A helical glutamate, flanked by leucines and phenylalanines, marked this site on the addiction module toxin RelE from Atopobiaceae. The binder was a 117-residue nanobody, numbered sequentially along its chain. All structures and outcomes here were computed by a structural model and remain unverified.

Target: MRCQGFFLTEDAVDDLVELEAYVLTYQDISFVEVLEDCFLEAFHGLLAQVDHHSVYQFEPPMPTLHTYRSINVYNYKVFYHVDDRQVVIYRIRHLLSDFLRMSW

Starting nanobody: EVQLVESGGGLVQPGGSLRLSCVGSGRNFNPPLMGWYRQAPGQEPEFLARIVGTFNTKYADSVKGRFTISRDLAKSTVYLQMDYLKPEDTAVYYCNARLTRRAPEAWGQGTQVTVSS

The two are predicted to dock like this:
Amino acid sequence: MRCQGFFLTEDAVDDLVELEAYVLTYQDISFVEVLEDCFLEAFHGLLAQVDHHSVYQFEPPMPTLHTYRSINVYNYKVFYHVDDRQVVIYRIRHLLSDFLRMSW
Amino acid sequence: EVQLVESGGGLVQPGGSLRLSCVGSGRNFNPPLMGWYRQAPGQEPEFLARIVGTFNTKYADSVKGRFTISRDLAKSTVYLQMDYLKPEDTAVYYCNARLTRRAPEAWGQGTQVTVSS
Repeated sequence: MRCQGFFLTEDAVDDLVELEAYVLTYQDISFVEVLEDCFLEAFHGLLAQVDHHSVYQFEPPMPTLHTYRSINVYNYKVFYHVDDRQVVIYRIRHLLSDFLRMSW
Repeated sequence: EVQLVESGGGLVQPGGSLRLSCVGSGRNFNPPLMGWYRQAPGQEPEFLARIVGTFNTKYADSVKGRFTISRDLAKSTVYLQMDYLKPEDTAVYYCNARLTRRAPEAWGQGTQVTVSS
């Protein structure tokens, strides 16, 4: 399945703001640019391969509004789903986050 | 706390272009969330564009396709390229910044843009 584009939910934008603030405080600018390139490459890659990545399986199982899939970009997990041929970037969270406490 | 200074405003003819700059300094001089607003006399402030990092952008419908926000982290500068300017674009243009969505906003002092024959 091929999607026409991607967008970030407001919560994903907030997640991006938070991680950018952390990285800009504790890492140099060159790493920020590398990380951003990796996110963009990953997001564009999803448009052609939305079903390539595993459905995220919550432990313990829980009801969710969408079928979420995930990819990793460095130390961050990107949760996404597909809606009307758009890739919806739902959340971007550090791998050590407690995903069960997030809204699904 | 970040301090913001806008520049690049001025008088331009309709159809012309200007590039505004917003330089950050002080503590946290590269805030992750930067944006541009404008306010004409007697009107409420209008959102124009925002950028997160260097790539995640959003534009108001009124300027989409004419204005472009961009950023140079090494120079601690955010830009607003304004093309095809109209008399209705006449306003004071402000940049702002946040470290997070819940942090207090920091604002520049504004730069005047006047589009007139």

At the start, the binder's CDR2 hydrogen-bonded to that glutamate, Glu36, through Thr54, and covered the target's Leu16 with Val52, Phe55 and Asn56. On the binder's other loops, Pro32 and Arg101 met the helix carrying Leu16. This design was the first lead.

Trial 1, T54G/N56A/L99G. Predicted outcome: a large loss of affinity. The binder gave up the Thr54 hydroxyl at Glu36, the Asn56 amide against Leu16, and Leu99's faint touch on Val17 and Ala21. No reliable pose remained, and the three truncations could not be judged separately.

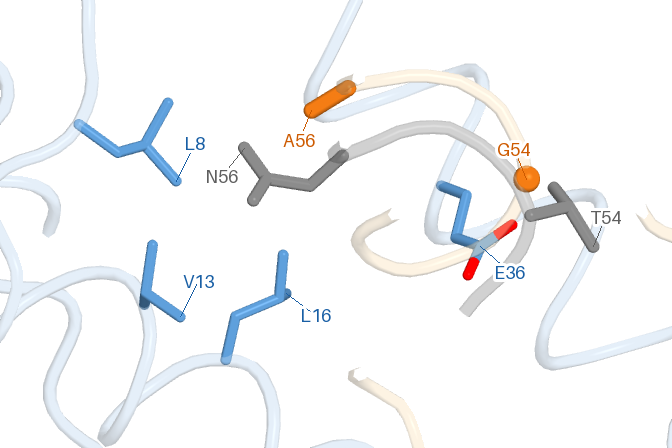
T54G and N56A near target Leu8, Val13, Leu16 and Glu36, with old side chains gray, new ones orange and target residues blue. Here and below, any dashes link polar atoms that lie close in one sampled model; the discussion ignores those that don't recur across predictions.

In trial 2, given F55L, predicted binding dropped steeply. The binder's Phe55 had lain against target Leu16, Glu36 and Leu40, and the leucine variant could not be placed with confidence. Leucine is also hydrophobic, so the ring's size and flat shape probably mattered.

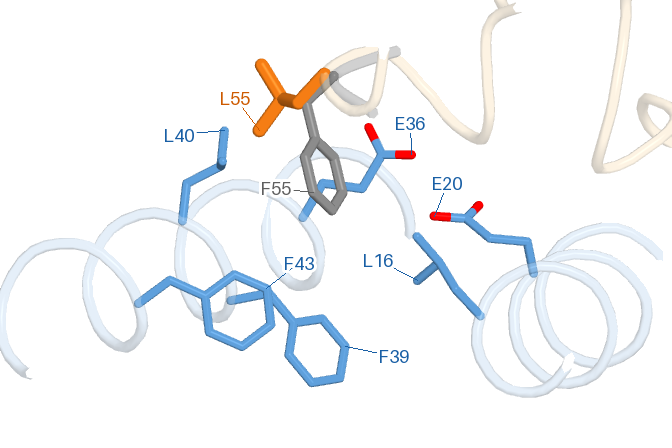
F55L laid onto the earlier pose, near target Leu16, Glu36 and Leu40.

Relative to the current lead, F55Y/L99V/R101T in trial 3 seemed to disfavor complex formation in the model. It added a hydroxyl to the binder's Phe55 ring, shortened the peripheral Leu99 and removed Arg101's salt bridge to target Asp14. The pose became uncertain, with no single cause identifiable.

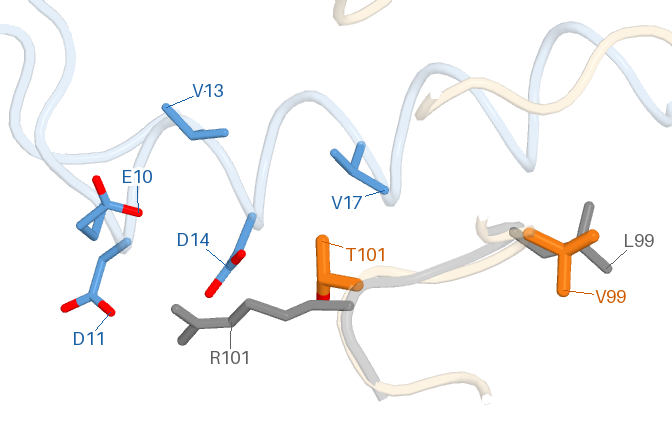
R101T and L99V laid onto the earlier pose, near target Val13, Asp14 and Val17.

Trial 4, F55Y alone, was predicted to be strongly affinity-lowering. No dependable pose emerged. The target's largely nonpolar patch at Leu16 and Leu40 may have had no room or partner for a hydroxyl. Why the preceding triple mutant suffered less was unclear.

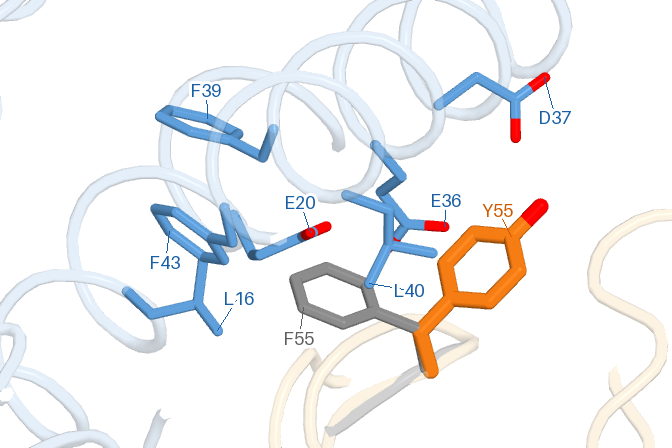
F55Y laid onto the earlier pose, near target Leu16, Leu40 and Phe43.

Trial 5, N56G. Predicted outcome: a loss of affinity. The binder's Asn56 had rested on target Leu16, and with glycine the docking became doubtful. Lost packing and a more flexible CDR2 were both plausible causes.

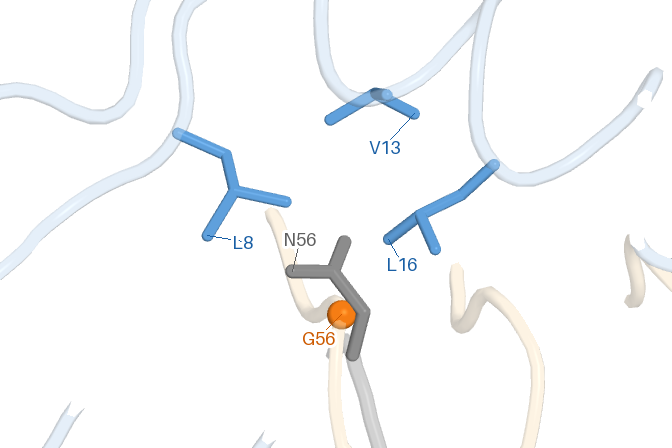
N56G near target Leu8, Val13 and Leu16.

With G53Q/T54F/F55Y in trial 6, modelled binding fell sharply. Binder Gly53, which had grazed target Glu20 and Glu36, gained a long side chain, and Thr54 traded its hydroxyl for a ring. The complex was not confidently modelled, but F55Y had done comparable harm alone, so little was learned about the other two.

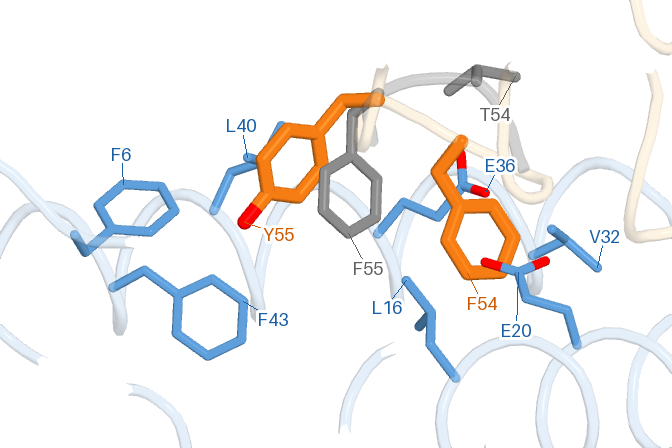
F55Y and T54F laid onto the earlier pose, near target Leu16, Val32, Glu36 and Leu40.

In trial 7, T54N appeared to disfavor the predicted complex heavily. The binder's Thr54 had bonded to target Glu36 through both backbone and side chain, whereas asparagine yielded no convincing pose. An amide can also donate hydrogen bonds, so the position of the donor probably counted.

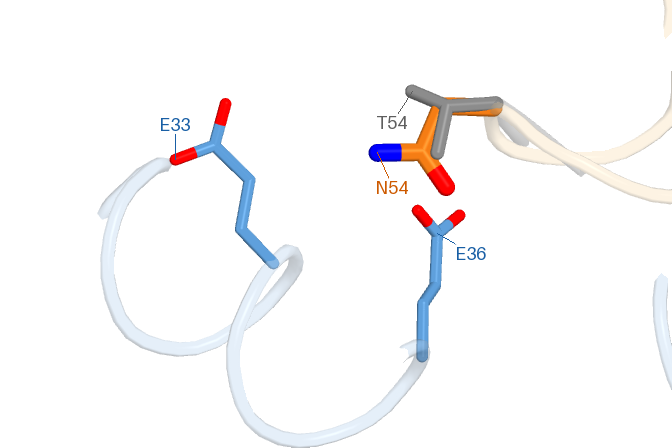
T54N laid onto the earlier pose, near target Glu33 and Glu36.

Trial 8, P32L/G53T/K58R, was modelled as roughly affinity-preserving. Binder Leu32 kept proline's contacts with target Val17, Glu20 and Ala21, Thr53 packed on Leu16 and hydrogen-bonded to Glu36, and position 58 stayed off the interface. Binder Phe55 reached Phe43, but Val52 slid from Leu16 and Val17 to Val13, Asn56 left Leu16, and Asp72 approached the target's like-charged Glu33. Gains and losses apparently cancelled, and the lead was unchanged.

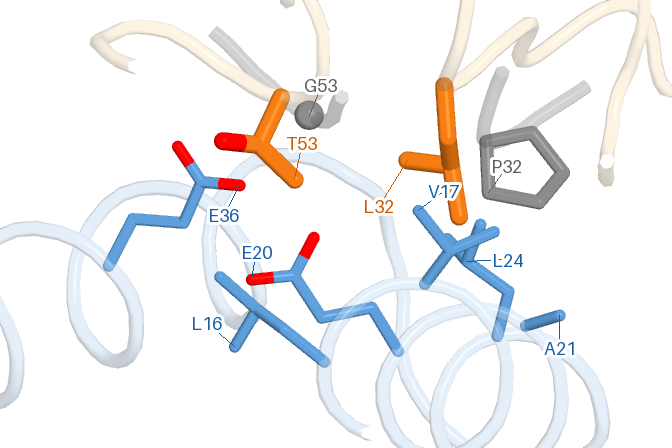
P32L and G53T near target Leu16, Val17, Glu20, Ala21 and Glu36.

Trial 9, T54D. Predicted outcome: weaker affinity. A carboxylate replaced the binder hydroxyl that had bonded to target Glu36, and no trustworthy pose followed. Loss of the donor, together with repulsion between acids, was the likely reason.

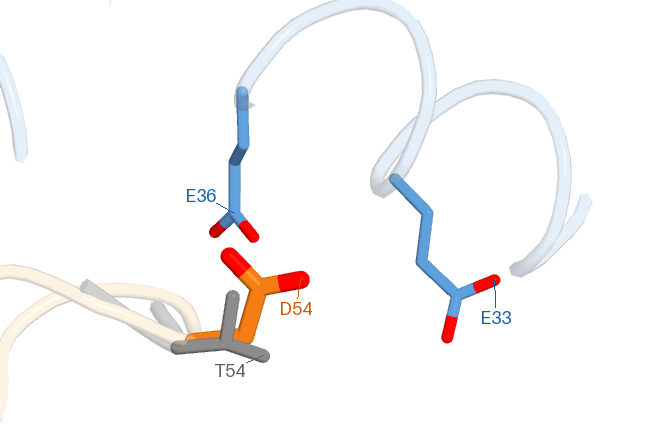
T54D laid onto the earlier pose, near target Glu33 and Glu36.

Given V52W in trial 10, computed binding declined. The binder's Val52 had fitted against target Leu16 and Val17, while tryptophan left the placement unresolved. The indole was probably too bulky to sit so close to the helix.

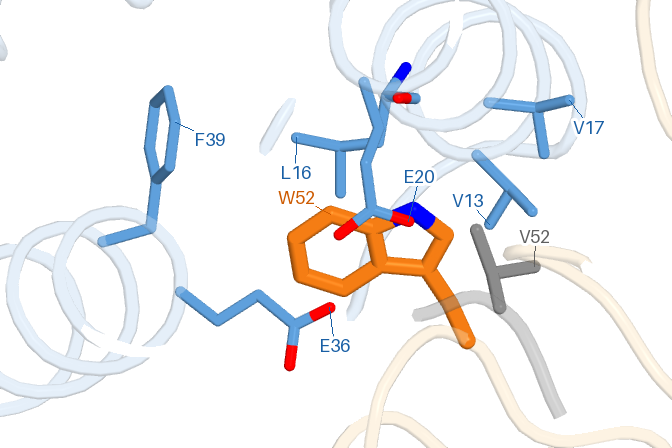
V52W near target Val13, Leu16, Val17 and Glu20.

Against the current lead, P32F in trial 11 was predicted to hinder complex formation severely. The binder's Pro32 had nestled on target Val17, Glu20 and Ala21, and the variant found no secure pose. Leucine had been tolerated here in a triple mutant, which pointed to the ring's bulk more than to a need for proline.

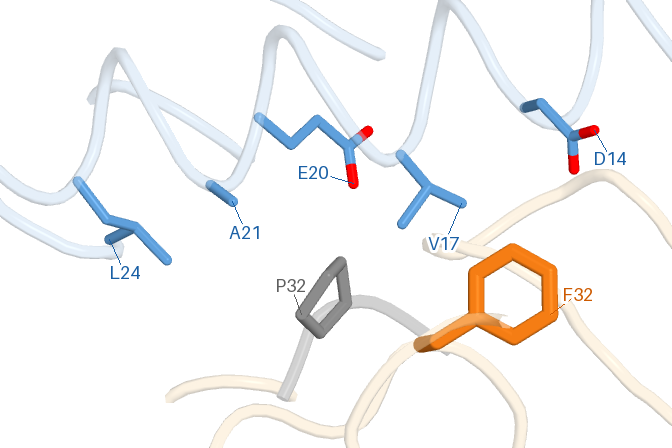
P32F near target Val17, Glu20, Ala21 and Leu24.

Trial 12, N56Y, came out as affinity-enhancing in the prediction. Binder Asn56 had packed only on Leu16, but tyrosine also reached Phe6 and Leu8 on a target strand and hydrogen-bonded to the Leu8 backbone. Its ring apparently bridged helix and strand while its hydroxyl found a partner. Binder Phe55 also picked up Phe39, and framework Leu73 picked up Leu24. This variant became the current lead.

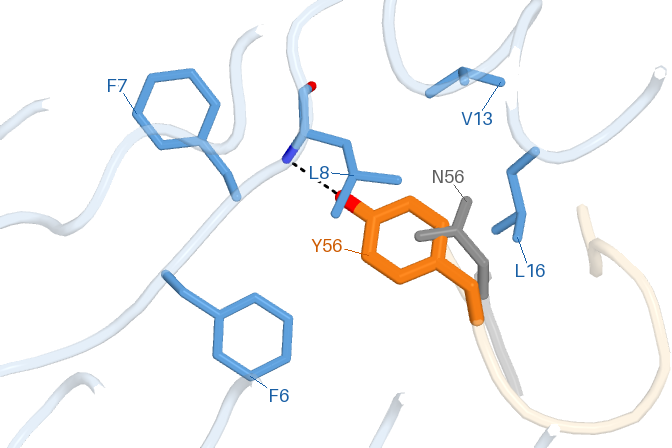
N56Y near target Phe6, Leu8 and Leu16.

Trial 13, P31A. Predicted outcome: a gain of affinity. Binder Pro31 had made no lasting contact, and alanine only brushed target Leu24. Elsewhere, binder Asn30 settled on Leu24 and Arg98 and Arg101 formed salt bridges to Asp14 and Glu18 respectively, although Tyr56 left Leu16. The benefit seemed indirect, perhaps from a relaxed CDR1. P31A was carried forward alongside N56Y.

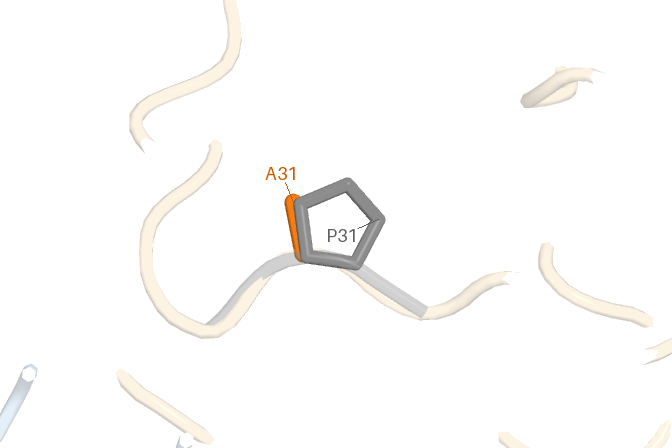
P31A, with no target residue close enough to be drawn.

In trial 14, given G53L, expected binding dropped a long way. Binder Gly53 had sat just at the edge of target Glu20 and Glu36, and leucine gave no credible pose. This tight, acidic spot had accepted threonine in trial 8, so a larger, wholly nonpolar group probably crowded it.

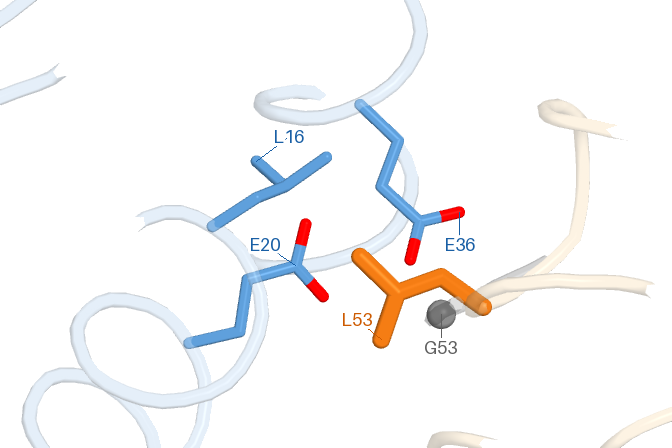
G53L near target Leu16, Glu20 and Glu36.

Compared with the current lead, N30D in trial 15 seemed to work strongly against the modelled complex. Binder Asn30 had leaned on target Leu24, and the aspartate variant could not be docked reliably. The two are similar in size, which implicated a negative charge beside a leucine on an already acidic face.

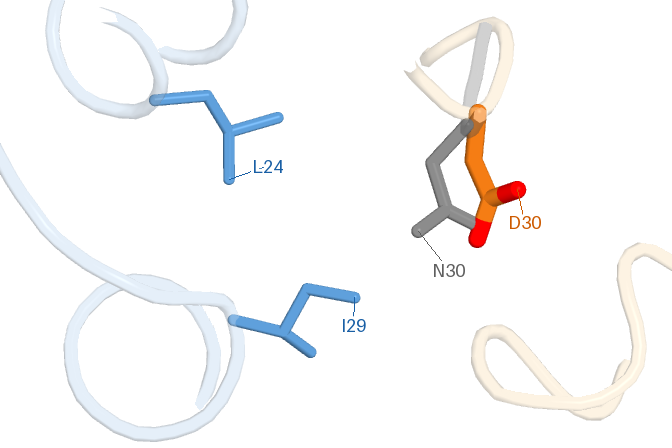
N30D near target Leu24 and Ile29.

Trial 16, T54V, was computed to be markedly affinity-lowering. Valine kept the backbone hydrogen bond to target Glu36 but lost the side-chain bond and the packing. Binder Val52 also left Val17, and Leu73 left Leu24. Because valine closely matches threonine in shape, this was the clearest sign that the hydroxyl mattered.

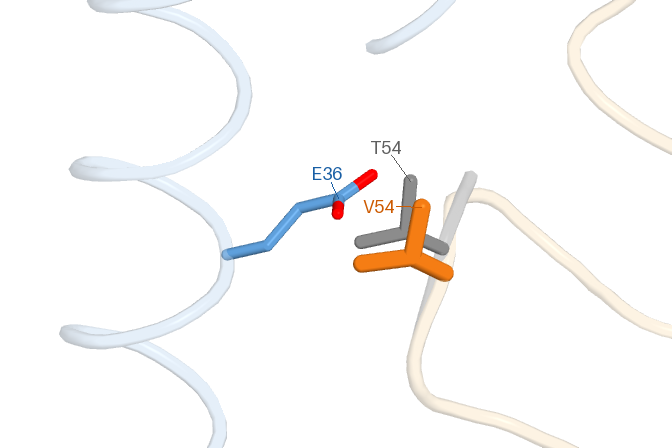
T54V beside target Glu36.

Trial 17, F29S/T100A/A103G. Predicted outcome: higher affinity. Binder positions 29 and 103 had no steady contact before or after, and position 100 still only skimmed target Val17. Binder Tyr56 regained Leu16 and Arg101 packed on Val13, while Asn30 lost Leu24, Phe55 lost Phe39 and Arg50 lost a salt bridge to Glu10. These shifts did not clearly explain the gain, and no single mutation could be credited. All three joined the current lead.

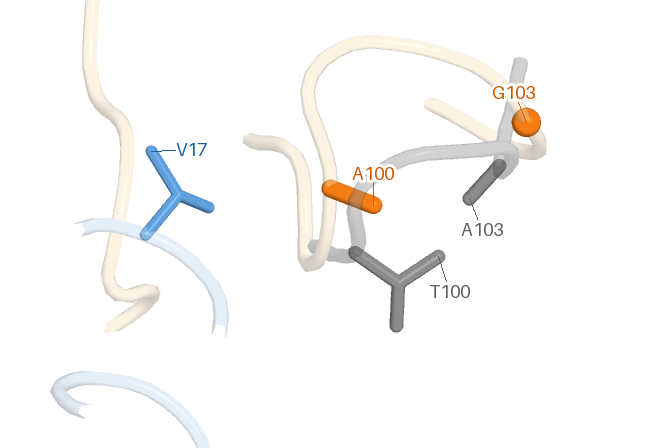
T100A and A103G near target Val17.

With R101Y in trial 18, predicted binding stayed about level. Binder Arg101 had packed on target Val13 and paired with Asp14. Tyrosine instead hydrogen-bonded to Glu10 and spread over Glu10, Val13, Asp14 and Val17, while binder Arg102 took up the Asp14 salt bridge and Phe55 regained Phe39. The exchange looked even, and Arg101 was kept.

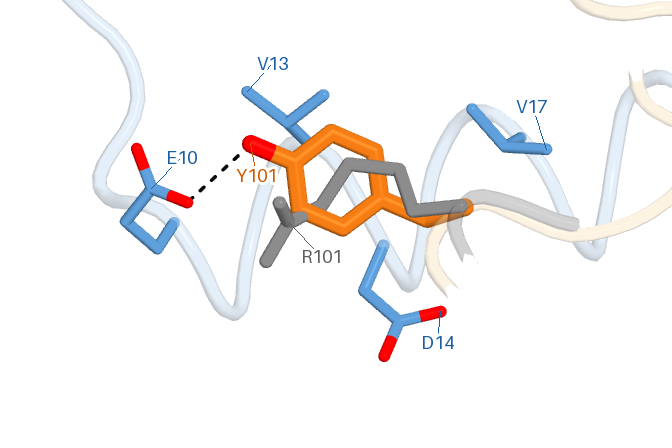
R101Y near target Glu10, Val13, Asp14 and Val17.

The best design overall was that of trial 17, carrying F29S/P31A/N56Y/T100A/A103G. Its predicted binding was far better than at the start, with moderate confidence in the interface.

Final nanobody: EVQLVESGGGLVQPGGSLRLSCVGSGRNSNAPLMGWYRQAPGQEPEFLARIVGTFYTKYADSVKGRFTISRDLAKSTVYLQMDYLKPEDTAVYYCNARLARRGPEAWGQGTQVTVSS

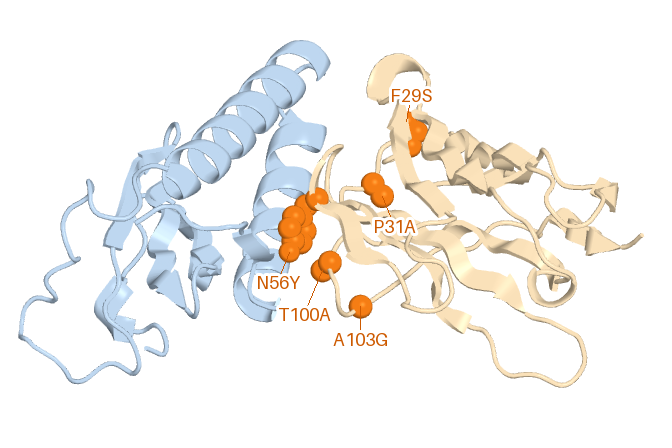
The final complex, with the target pale blue, the binder pale orange and side chains that differ from the start as orange spheres.

The predictions favored a CDR2 closely fitted around the target's Leu16 and Glu36. On the binder, that meant threonine at 54 to bond with Glu36, phenylalanine at 55 against Leu16 and Leu40, tyrosine at 56 to reach the Leu8 backbone, and a compact valine at 52 on Leu16 and Val17. Binder Pro32 and Leu33 added nonpolar cover on Val17, and Leu73 covered Leu24 and Ile29. Near target Asp14, arginine at 101 served, as did tyrosine when a neighboring arginine supplied the charge. Smaller residues were favored at 31 and, as a group, at 29, 100 and 103. The predictions disfavored large rings at 32 and 52, leucine at 53, leucine or tyrosine at 55, glycine at 56, every tested replacement of Thr54, and new acids at 30 or 54 facing this glutamate-rich surface.